A tryptophan, carried on a helix and flanked by loops, was the landmark of this binding site. The target was a peptidase C39 family protein from Bacilli, possibly a single domain of it, and the binder was a helical miniprotein of 65 residues.

Target sequence: GQQVNQEIEKKQYDGHLDLPLELQTDAKWKDTAYGFGNVDKPNTIEINGCVIVSLAMVGSYMDHQEVTPLDVLAWAKNDFFMEGQGTAWSIFSAYAEMKGYNCQEIGDIETVAAFLKEGHPVIISVKPGYFTTTGHIMLMSGVDEKGDFWINDPNDSEEKGHSKRTFTAEEVMNEALNFWAFY

Starting binder: QRNGGDQELERKIYKLFQGQMPWKTLGKFVDYVVENYTVEDAKSEEILEKIREEFEEFKKEEEEQ

Computed backbone of the complex, before any changes:
């Protein structure tokens, strides 16, 4: 995470927005309670928190000041959590309404690219595959000159390296279930 | 990996039923729909209502386990 953020700050990632990575595994919040109903794993931001952390990144970018997962959680509490499933997608429009942002649901990669080129972050939901073994939420953080996409994965790690590379439109659309632009 | 039409149908079904059962279990229903319907079928209100009825039966069977 720290190395990725240094690269973003130094503008070493062509087309990446000024949108630092925040991680579910950060010691400042990983053990904070979020969710309920898991019997095999703790109900914490580390395990359940991909949406909460992704929204913190959206809020930080849109407000031009630090917004942490703890700030988002103070608002959301467990109101959007679904036992055994994770965070309901209704949280995205609710968060935008609460913050005064616009939230636009998108189904095609060309519109996603257009929003990113205009400097607007885009949340993505993915099915199991390259990024995850279950459903997952991440933040698309840019598009480069070649039309390839940057993604801030809140559950990234040094081994995964998802936030250190770009993905083609085809790679994205192979796993994408839905998108939400914030502006 | 699914073709473009099947992927569009898959996304539509996930969107319709997200949050109503565990993600892995919902994936089983999505697979069923993609195997038995086309994206063009899903434009029909009559067929969508049939799919909703099948979902409720599937949900009931999964909850009884």
């Amino acid at each position: 995470g720290q190395q990725v953020n240094q690269e973003i700050e130094k503008k070493q990632y062509d087309g990446h927005l000024d949108l630092p990575l925040e991680l579910q595994t950060d010691a400042k919040w990983k053990d904070t309670a979020y969710g309920f109903g898991n019997v095999d794993k703790p109900n914490t931001i580390e395990i359940n928190g991909c949406v909460i952390v992704s929204l913190a990144m959206v809020g930080s970018y849109m407000d031009h000041q630090e917004v942490t997962p703890l700030d988002v959680l103070a608002w959301a509490k467990n109101d959007f959590f679904m036992e055994g499933q994770g965070t309901a997608w209704s949280i995205f429009s609710a968060y935008a309404e609460m913050k005064g942002y616009n939230c636009q649901e998108i189904g095609d990669i060309e519109t996603v690219a257009a929003f990113l080129k205009e400097g607007h972050p885009v949340i993505i939901s993915v099915k199991p595959g390259y990024f995850t073994t279950t459903g997952h939420i991440m933040l698309m953080s840019g598009v480069d000159e070649k039309g390839d996409f940057w993604i801030n994965d809140p559950n990234d790690s040094e081994e995964k390296g998802h936030s250190k590379r770009t993905f083609t439109a085809e790679e994205v659309m192979n796993e994408a279930l839905n998108f939400w632009a914030f502006y | 990996q699914r073709n473009g039409g099947d992927q569009e149908l898959e996304r539509k079904i996930y969107k319709l039923f997200q949050g109503q059962m565990p993600w892995k279990t919902l994936g089983k229903f999505v697979d069923y729909v993609v195997e038995n319907y086309t994206v063009e079928d899903a434009k029909s209100e009559e067929i969508l209502e049939k799919i909703r009825e099948e979902f409720e039966e599937f949900k009931k069977e999964e909850e009884e386990q």

Every structure and every effect on binding described here came from computer prediction, and none was measured.

The tryptophan was target W89, and binder K15 and Q18 lay against it. Another part of the site centred on target L177, a strand residue met by binder R11, Y14 and W23. The starting binder served as the current lead until a design surpassed it.

The first design carried R11A. Binder R11, on the first helix, had hydrogen-bonded to the backbone of target M173 and A176 while resting against L177. Judged against the current lead, the variant's predicted hold on the target was looser. The model could not place it reliably. Arginine offers a long stem for packing and a tip that donates hydrogen bonds to backbone carbonyls, and alanine presumably failed to replace either.

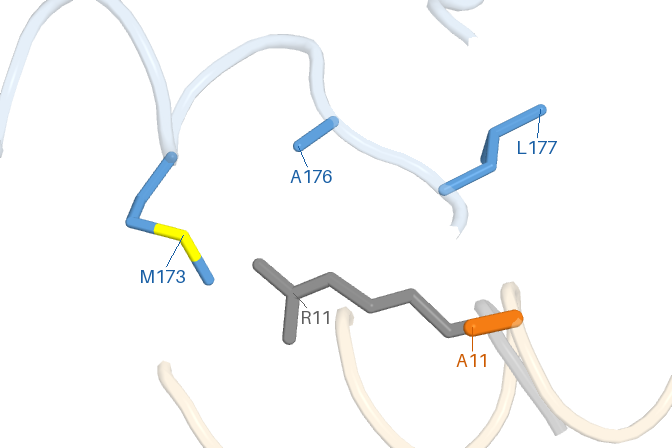
R11A beside target M173, A176 and L177, with the old side chain gray, the new one orange and target residues blue. Each close-up shows one of several predicted models, with close polar atoms joined by dashes; the text counts only contacts that most of the models share.

Next came Y14E+Q18A. Binder Y14, on the same helix, had leaned on target L177, while Q18, in the following loop, had packed against W89 and hydrogen-bonded to its backbone. Following these mutations, the binder was expected to bind less tightly. No dependable pose emerged. A charge beside a leucine and a truncated side chain beside a tryptophan were both plausible costs, but they could not be separated.

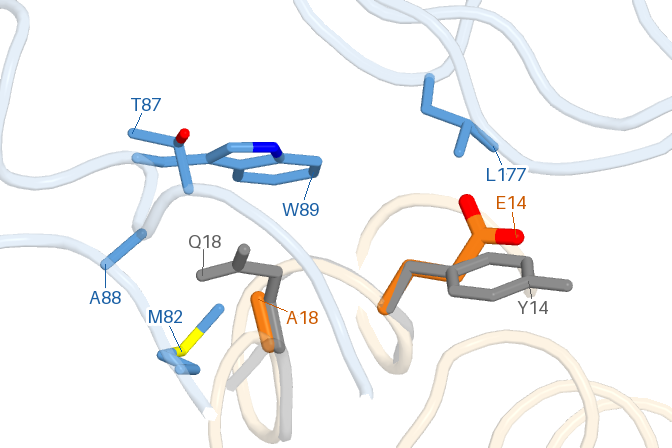
Y14E+Q18A laid onto the earlier pose, near target M82, W89 and L177.

In Q1M+E10M, the mutations fell on the binder's first residue, which had no lasting target contact, and on E10, which had lain against target K127 and formed a salt bridge with it. The change seemed to hurt predicted binding. The binder's position became uncertain. Losing the charge pair may have contributed, although Q1M could not be ruled out.

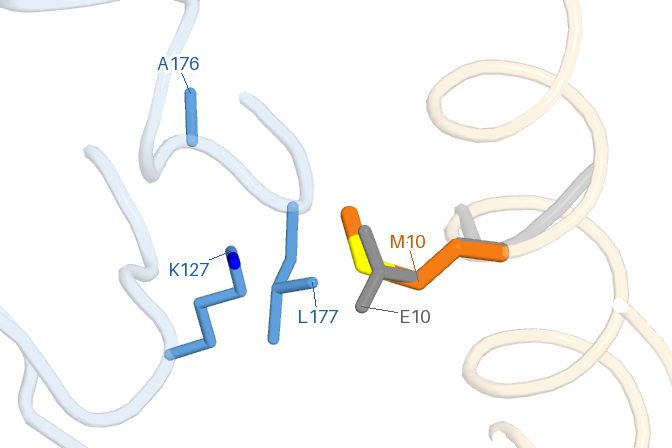
E10M near target K127, A176 and L177.

The design K15Y+W23L altered two helices. Binder K15 had rested on target W89 and paired with E105, and W23, on the second helix, had covered target G135 and L177. Under this variant, interaction with the target was predicted to be disfavoured. There was no trustworthy complex to inspect. Tyrosine lacks the charge to pair with glutamate, and leucine offers less surface than tryptophan, so either could have been responsible.

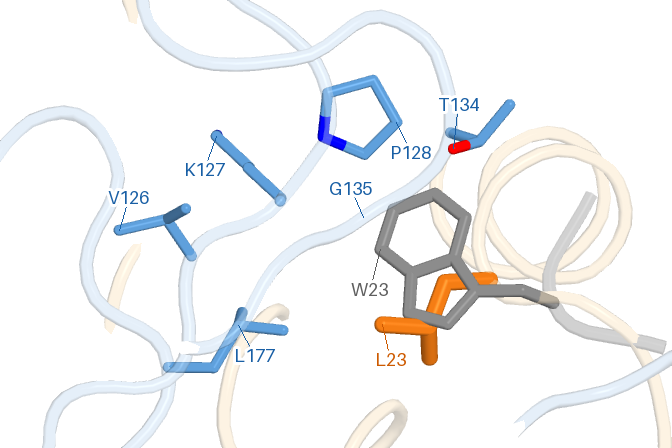
W23L among target P128, T134, G135 and L177.

E10R+M21L replaced the binder's salt-bridge partner for target K127, along with a loop residue whose backbone had hydrogen-bonded to target Q85. The variant was classed as lowering predicted affinity. Its pose was unresolved. Repulsion between the new arginine and K127 was the likelier cause, since leucine retains the backbone groups that methionine had used, but neither mutation was tested alone.

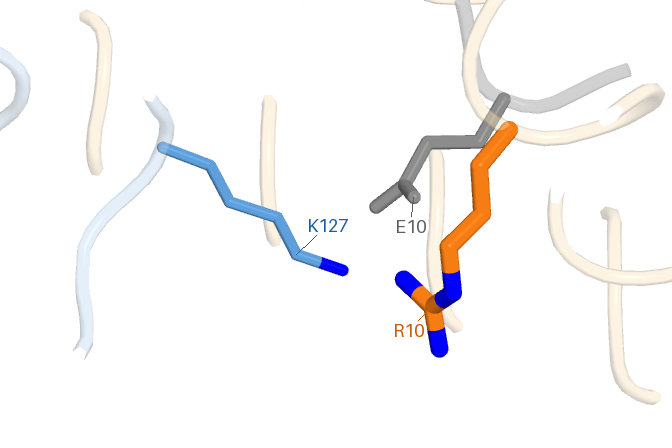
E10R next to target K127.

W23R changed only the binder tryptophan that lay over target G135 and L177. All told, the variant was computed to bind more weakly. It found no convincing placement, and this time the loss belonged to position 23. Glycine has no side chain, so a flat ring can settle close to its backbone, and a flexible, charged arginine was probably a poor substitute there.

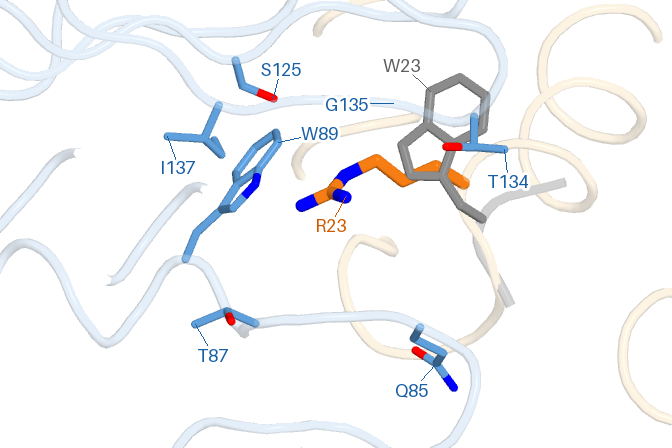
W23R with target Q85, W89, T134 and G135.

The following design combined Q7M+E10L+Q18Y+G27A. Binder Q7, on the first helix, had only grazed target M173 and N174. E10 had paired with target K127, Q18 had engaged W89, and G27, on the second helix, had made no steady contact. Compared with the current lead, the modelled hold on the target was far firmer, and all four mutations were carried forward.

Binder M7 now packed against target N174, and L10 kept contact with K127 without a salt bridge. Y18 spread across target M82 and W89 and hydrogen-bonded to the backbone of T87. A27 stayed off the target, though alanine generally steadies a helix better than glycine. Elsewhere, binder Y14 reached K127, W23 reached T134, and K15 traded its salt bridge with E105 for a hydrogen bond to N178. Broader nonpolar packing probably helped, but no single mutation could take the credit. The salt bridge to K127 was evidently dispensable in this combination.

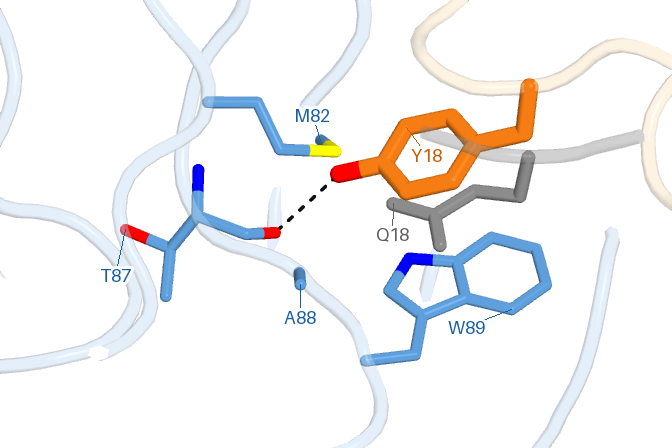
Q18Y beside target M82, T87, A88 and W89.

On this new background came R11K+G19P. Binder R11 had still been bonded to the backbone of target M173 and A176, while G19, in the loop, had just brushed M82 and Q85. After these mutations, the binder was expected to bind far less tightly. The model settled on no reliable arrangement. Lysine keeps the charge but lacks arginine's forked, planar set of hydrogen-bond donors, which may have mattered. Proline could also have distorted the loop.

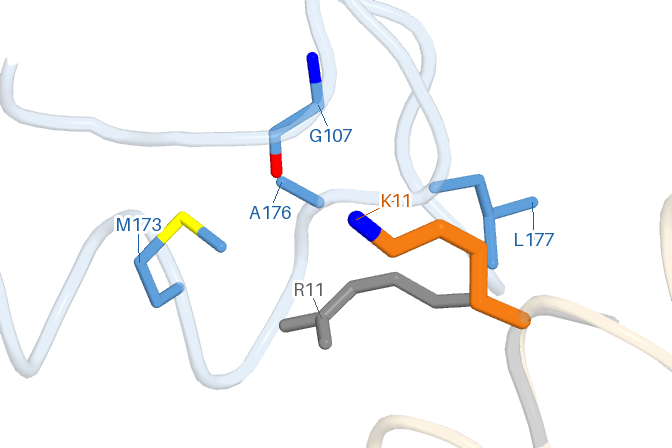
R11K laid onto the earlier pose, near target M173, A176 and L177.

R11F+Y14V changed binder neighbours that had both rested on target L177, with R11 also bonding to the target backbone and Y14 touching K127. The change appeared to hurt badly in the prediction. No credible pose remained. A phenylalanine side chain cannot donate those hydrogen bonds, and valine has much less reach than tyrosine, so nonpolar character alone was apparently insufficient.

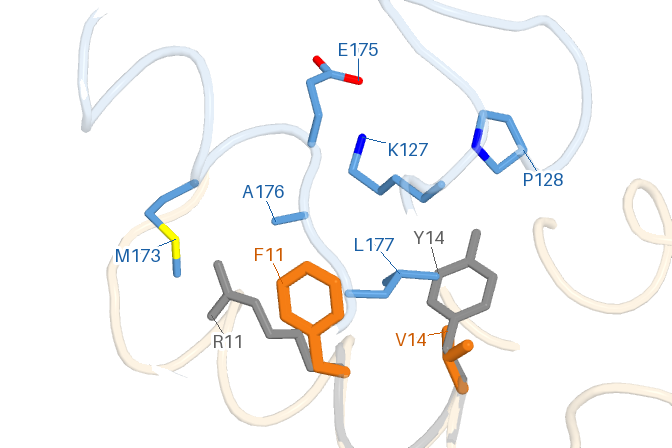
R11F+Y14V laid onto the earlier pose, near target K127, M173, A176 and L177.

D6E lengthened an acidic side chain on the binder's first helix that had no persistent target contact. With this variant, the computed interaction was favoured, and it became the current lead. E6 also stayed clear of the target, so contacts did not explain the gain. Glutamate suits helices better than aspartate and may have steadied the one bearing R11 and Y14.

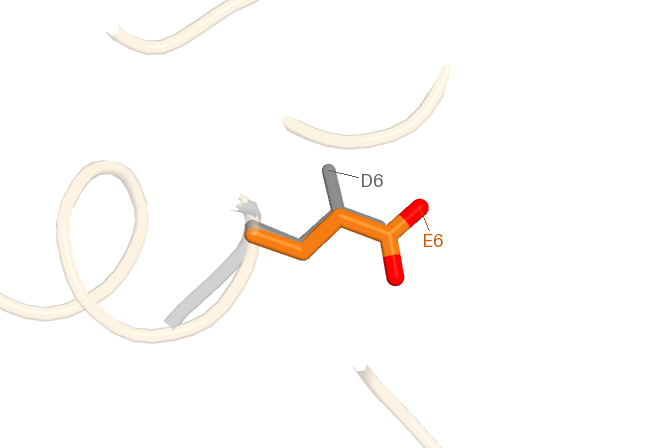
D6E, with no target residue close enough to be drawn.

Then came M21V+V39L. Binder M21 by now had only skimmed target Q85, and V39, on the third helix, had no regular contact with the target. The variant was rated as enhancing predicted affinity, and both mutations were kept. V21 still just skimmed Q85, and L39 remained away from the interface. However, binder K15 regained its salt bridge with target E105, and binder R2 no longer sat near the like charge of target K127. The benefit may therefore have been indirect, through a small shift in the binder's shape or seating.

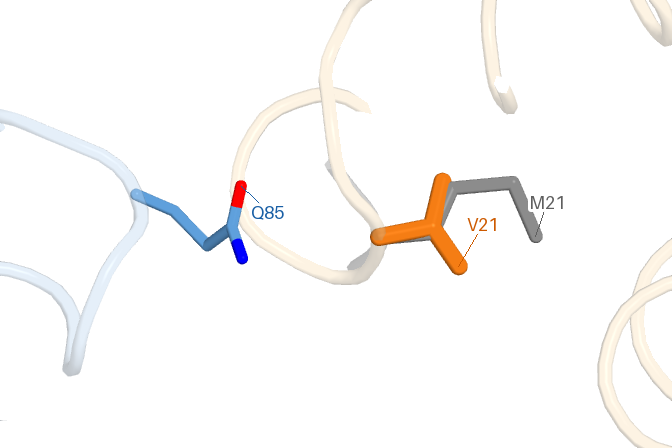
M21V near target Q85.

G5L put a larger side chain on the first helix, where the binder's glycine had not steadily touched the target. Overall, the variant was predicted to bind about the same, and the current lead was retained. L5 made no lasting contact either, so the added nonpolar surface apparently had nothing on the target to cover.

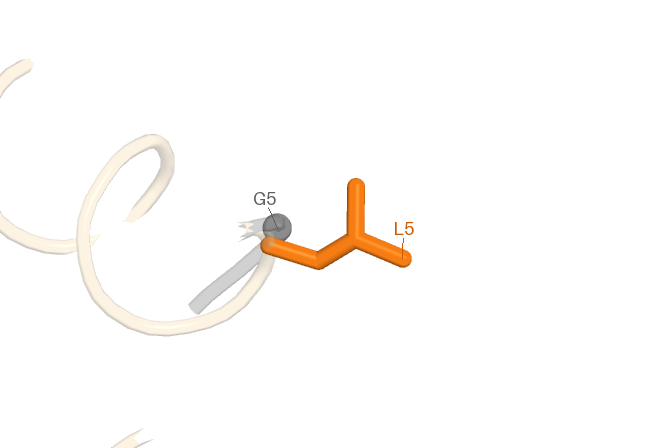
G5L, with no target residue near enough to be shown.

Another design combined R11F+Y18I+W23I+K24I. Binder R11 had held the backbone of target M173 and A176. Y18 had covered target M82, A88 and W89, with its hydrogen bond now going to the W89 backbone. W23 had spanned target P128, T134, G135 and L177, while K24 had scarcely reached T133. Set against the current lead, the predicted hold was far looser. The complex could not be modelled with confidence. Losing the arginine and both rings probably stripped away hydrogen bonds and flat packing surface, though the individual costs were unknown.

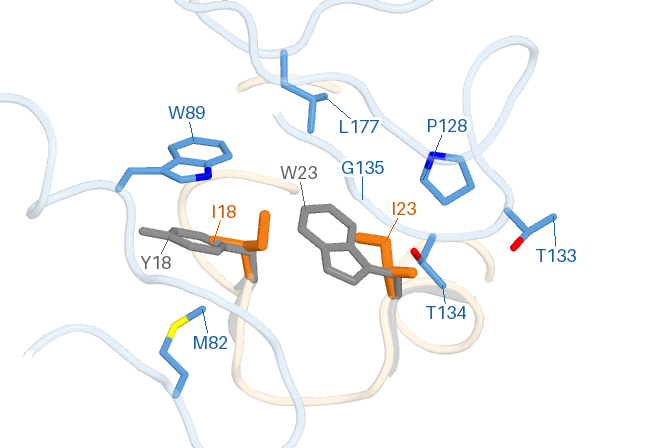
Y18I and W23I laid onto the earlier pose, near target M82, W89, G135 and L177.

In L10K+Y14K+G19I+P22V, two mutations fell on the first helix, where binder L10 had packed against target K127 and Y14 against K127, P128 and L177. The others fell in the loop, where G19 had lightly touched target M82 and Q85, and P22 had grazed Q85. Following these mutations, much weaker binding was expected. The binder had no well-defined position. The new lysines may have been repelled by K127, and replacing glycine and proline could have reshaped the loop.

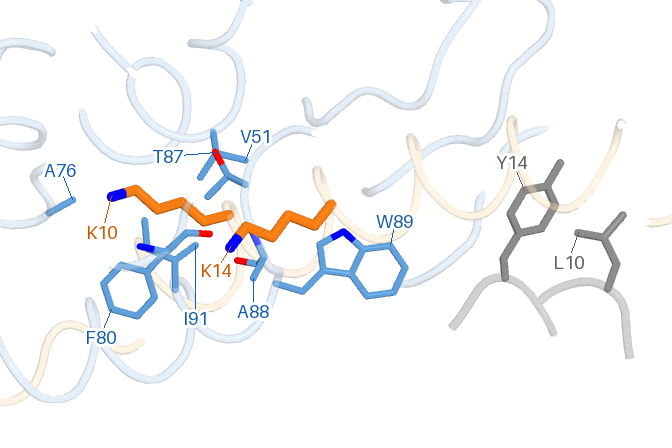
L10K+Y14K laid onto the earlier pose, with target F80, T87, A88 and W89.

Y14P changed only the binder tyrosine that had bridged target K127, P128 and L177. The change seemed to damage modelled binding severely. Again no pose could be trusted. Proline removes the aromatic ring and also disrupts a helix's backbone hydrogen bonding, so lost packing and a bent helix were both possible causes.

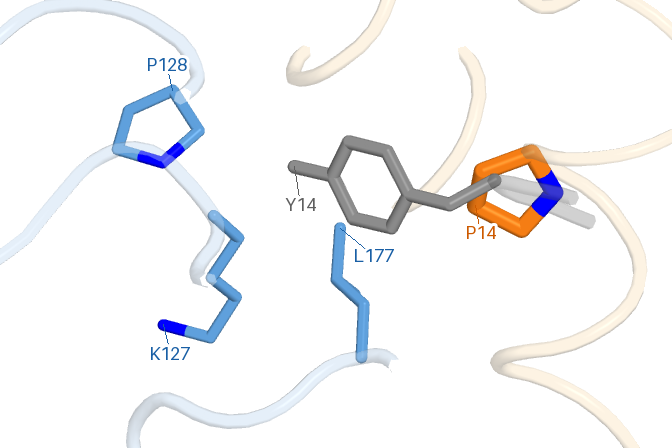
Y14P near target K127, P128 and L177.

The design K15R+P22S+W23E+L39K replaced the binder lysine that had engaged target W89 and E105, the proline grazing Q85, the tryptophan spanning P128, T134, G135 and L177, and a leucine outside the interface. Under this variant, the predicted interaction was strongly disfavoured.

Binder R15 packed against target N178 and hydrogen-bonded to it, leaving W89 and E105. E23 only brushed Q85 and G135, S22 still grazed Q85, and K39 stayed off the target. Binder Y14 lost K127, and Y18 lost its hydrogen bond to W89. Binder M7 gained contact with K127, but R2 again approached that like charge. Losing the tryptophan's broad footprint was a likely contributor, consistent with W23R, although the other mutations could have shared the blame.

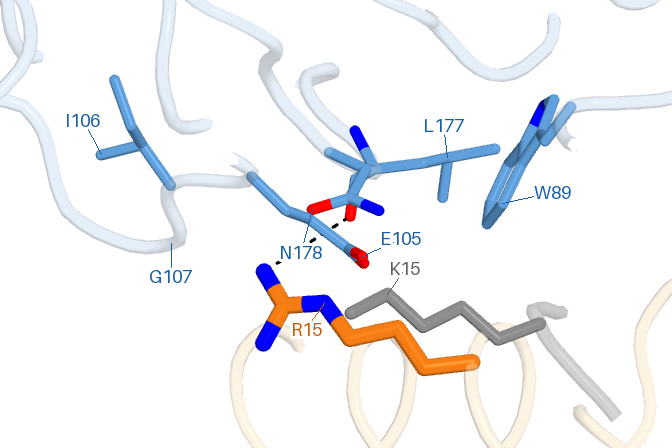
K15R among target W89, E105, L177 and N178.

The best design overall was thus the one reached with M21V+V39L, which carried D6E+Q7M+E10L+Q18Y+M21V+G27A+V39L relative to the start. Its interface was modelled with confidence, and it was predicted to bind far better than the starting binder.

Final binder: QRNGGEMELLRKIYKLFYGQVPWKTLAKFVDYVVENYTLEDAKSEEILEKIREEFEEFKKEEEEQ

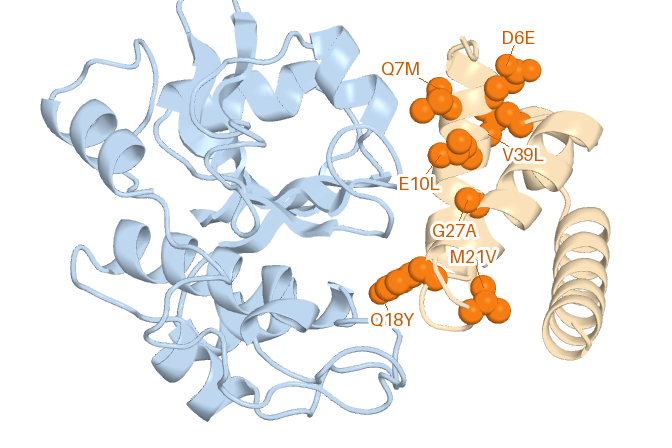
The final complex, with the target pale blue, the binder pale orange and side chains that differ from the start as orange spheres.

The predictions favoured a binder that surrounded target L177 with R11, Y14 and W23. Arginine at 11 supplied hydrogen bonds to the backbone of target M173 and A176, tyrosine at 14 lay across K127 and P128, and tryptophan at 23 covered P128, T134 and G135. Around target W89, they favoured tyrosine at 18 and a lysine at 15 that could also reach E105. Methionine at 7 and leucine at 10 suited target N174 and K127, although these and Y18 were only ever introduced together. Helix-friendly residues away from the interface may have added support. The changes to avoid, mostly judged from combined mutations, were replacing R11, putting smaller or charged side chains in place of the aromatic rings, bringing positive charge near target K127, and inserting proline into the first helix.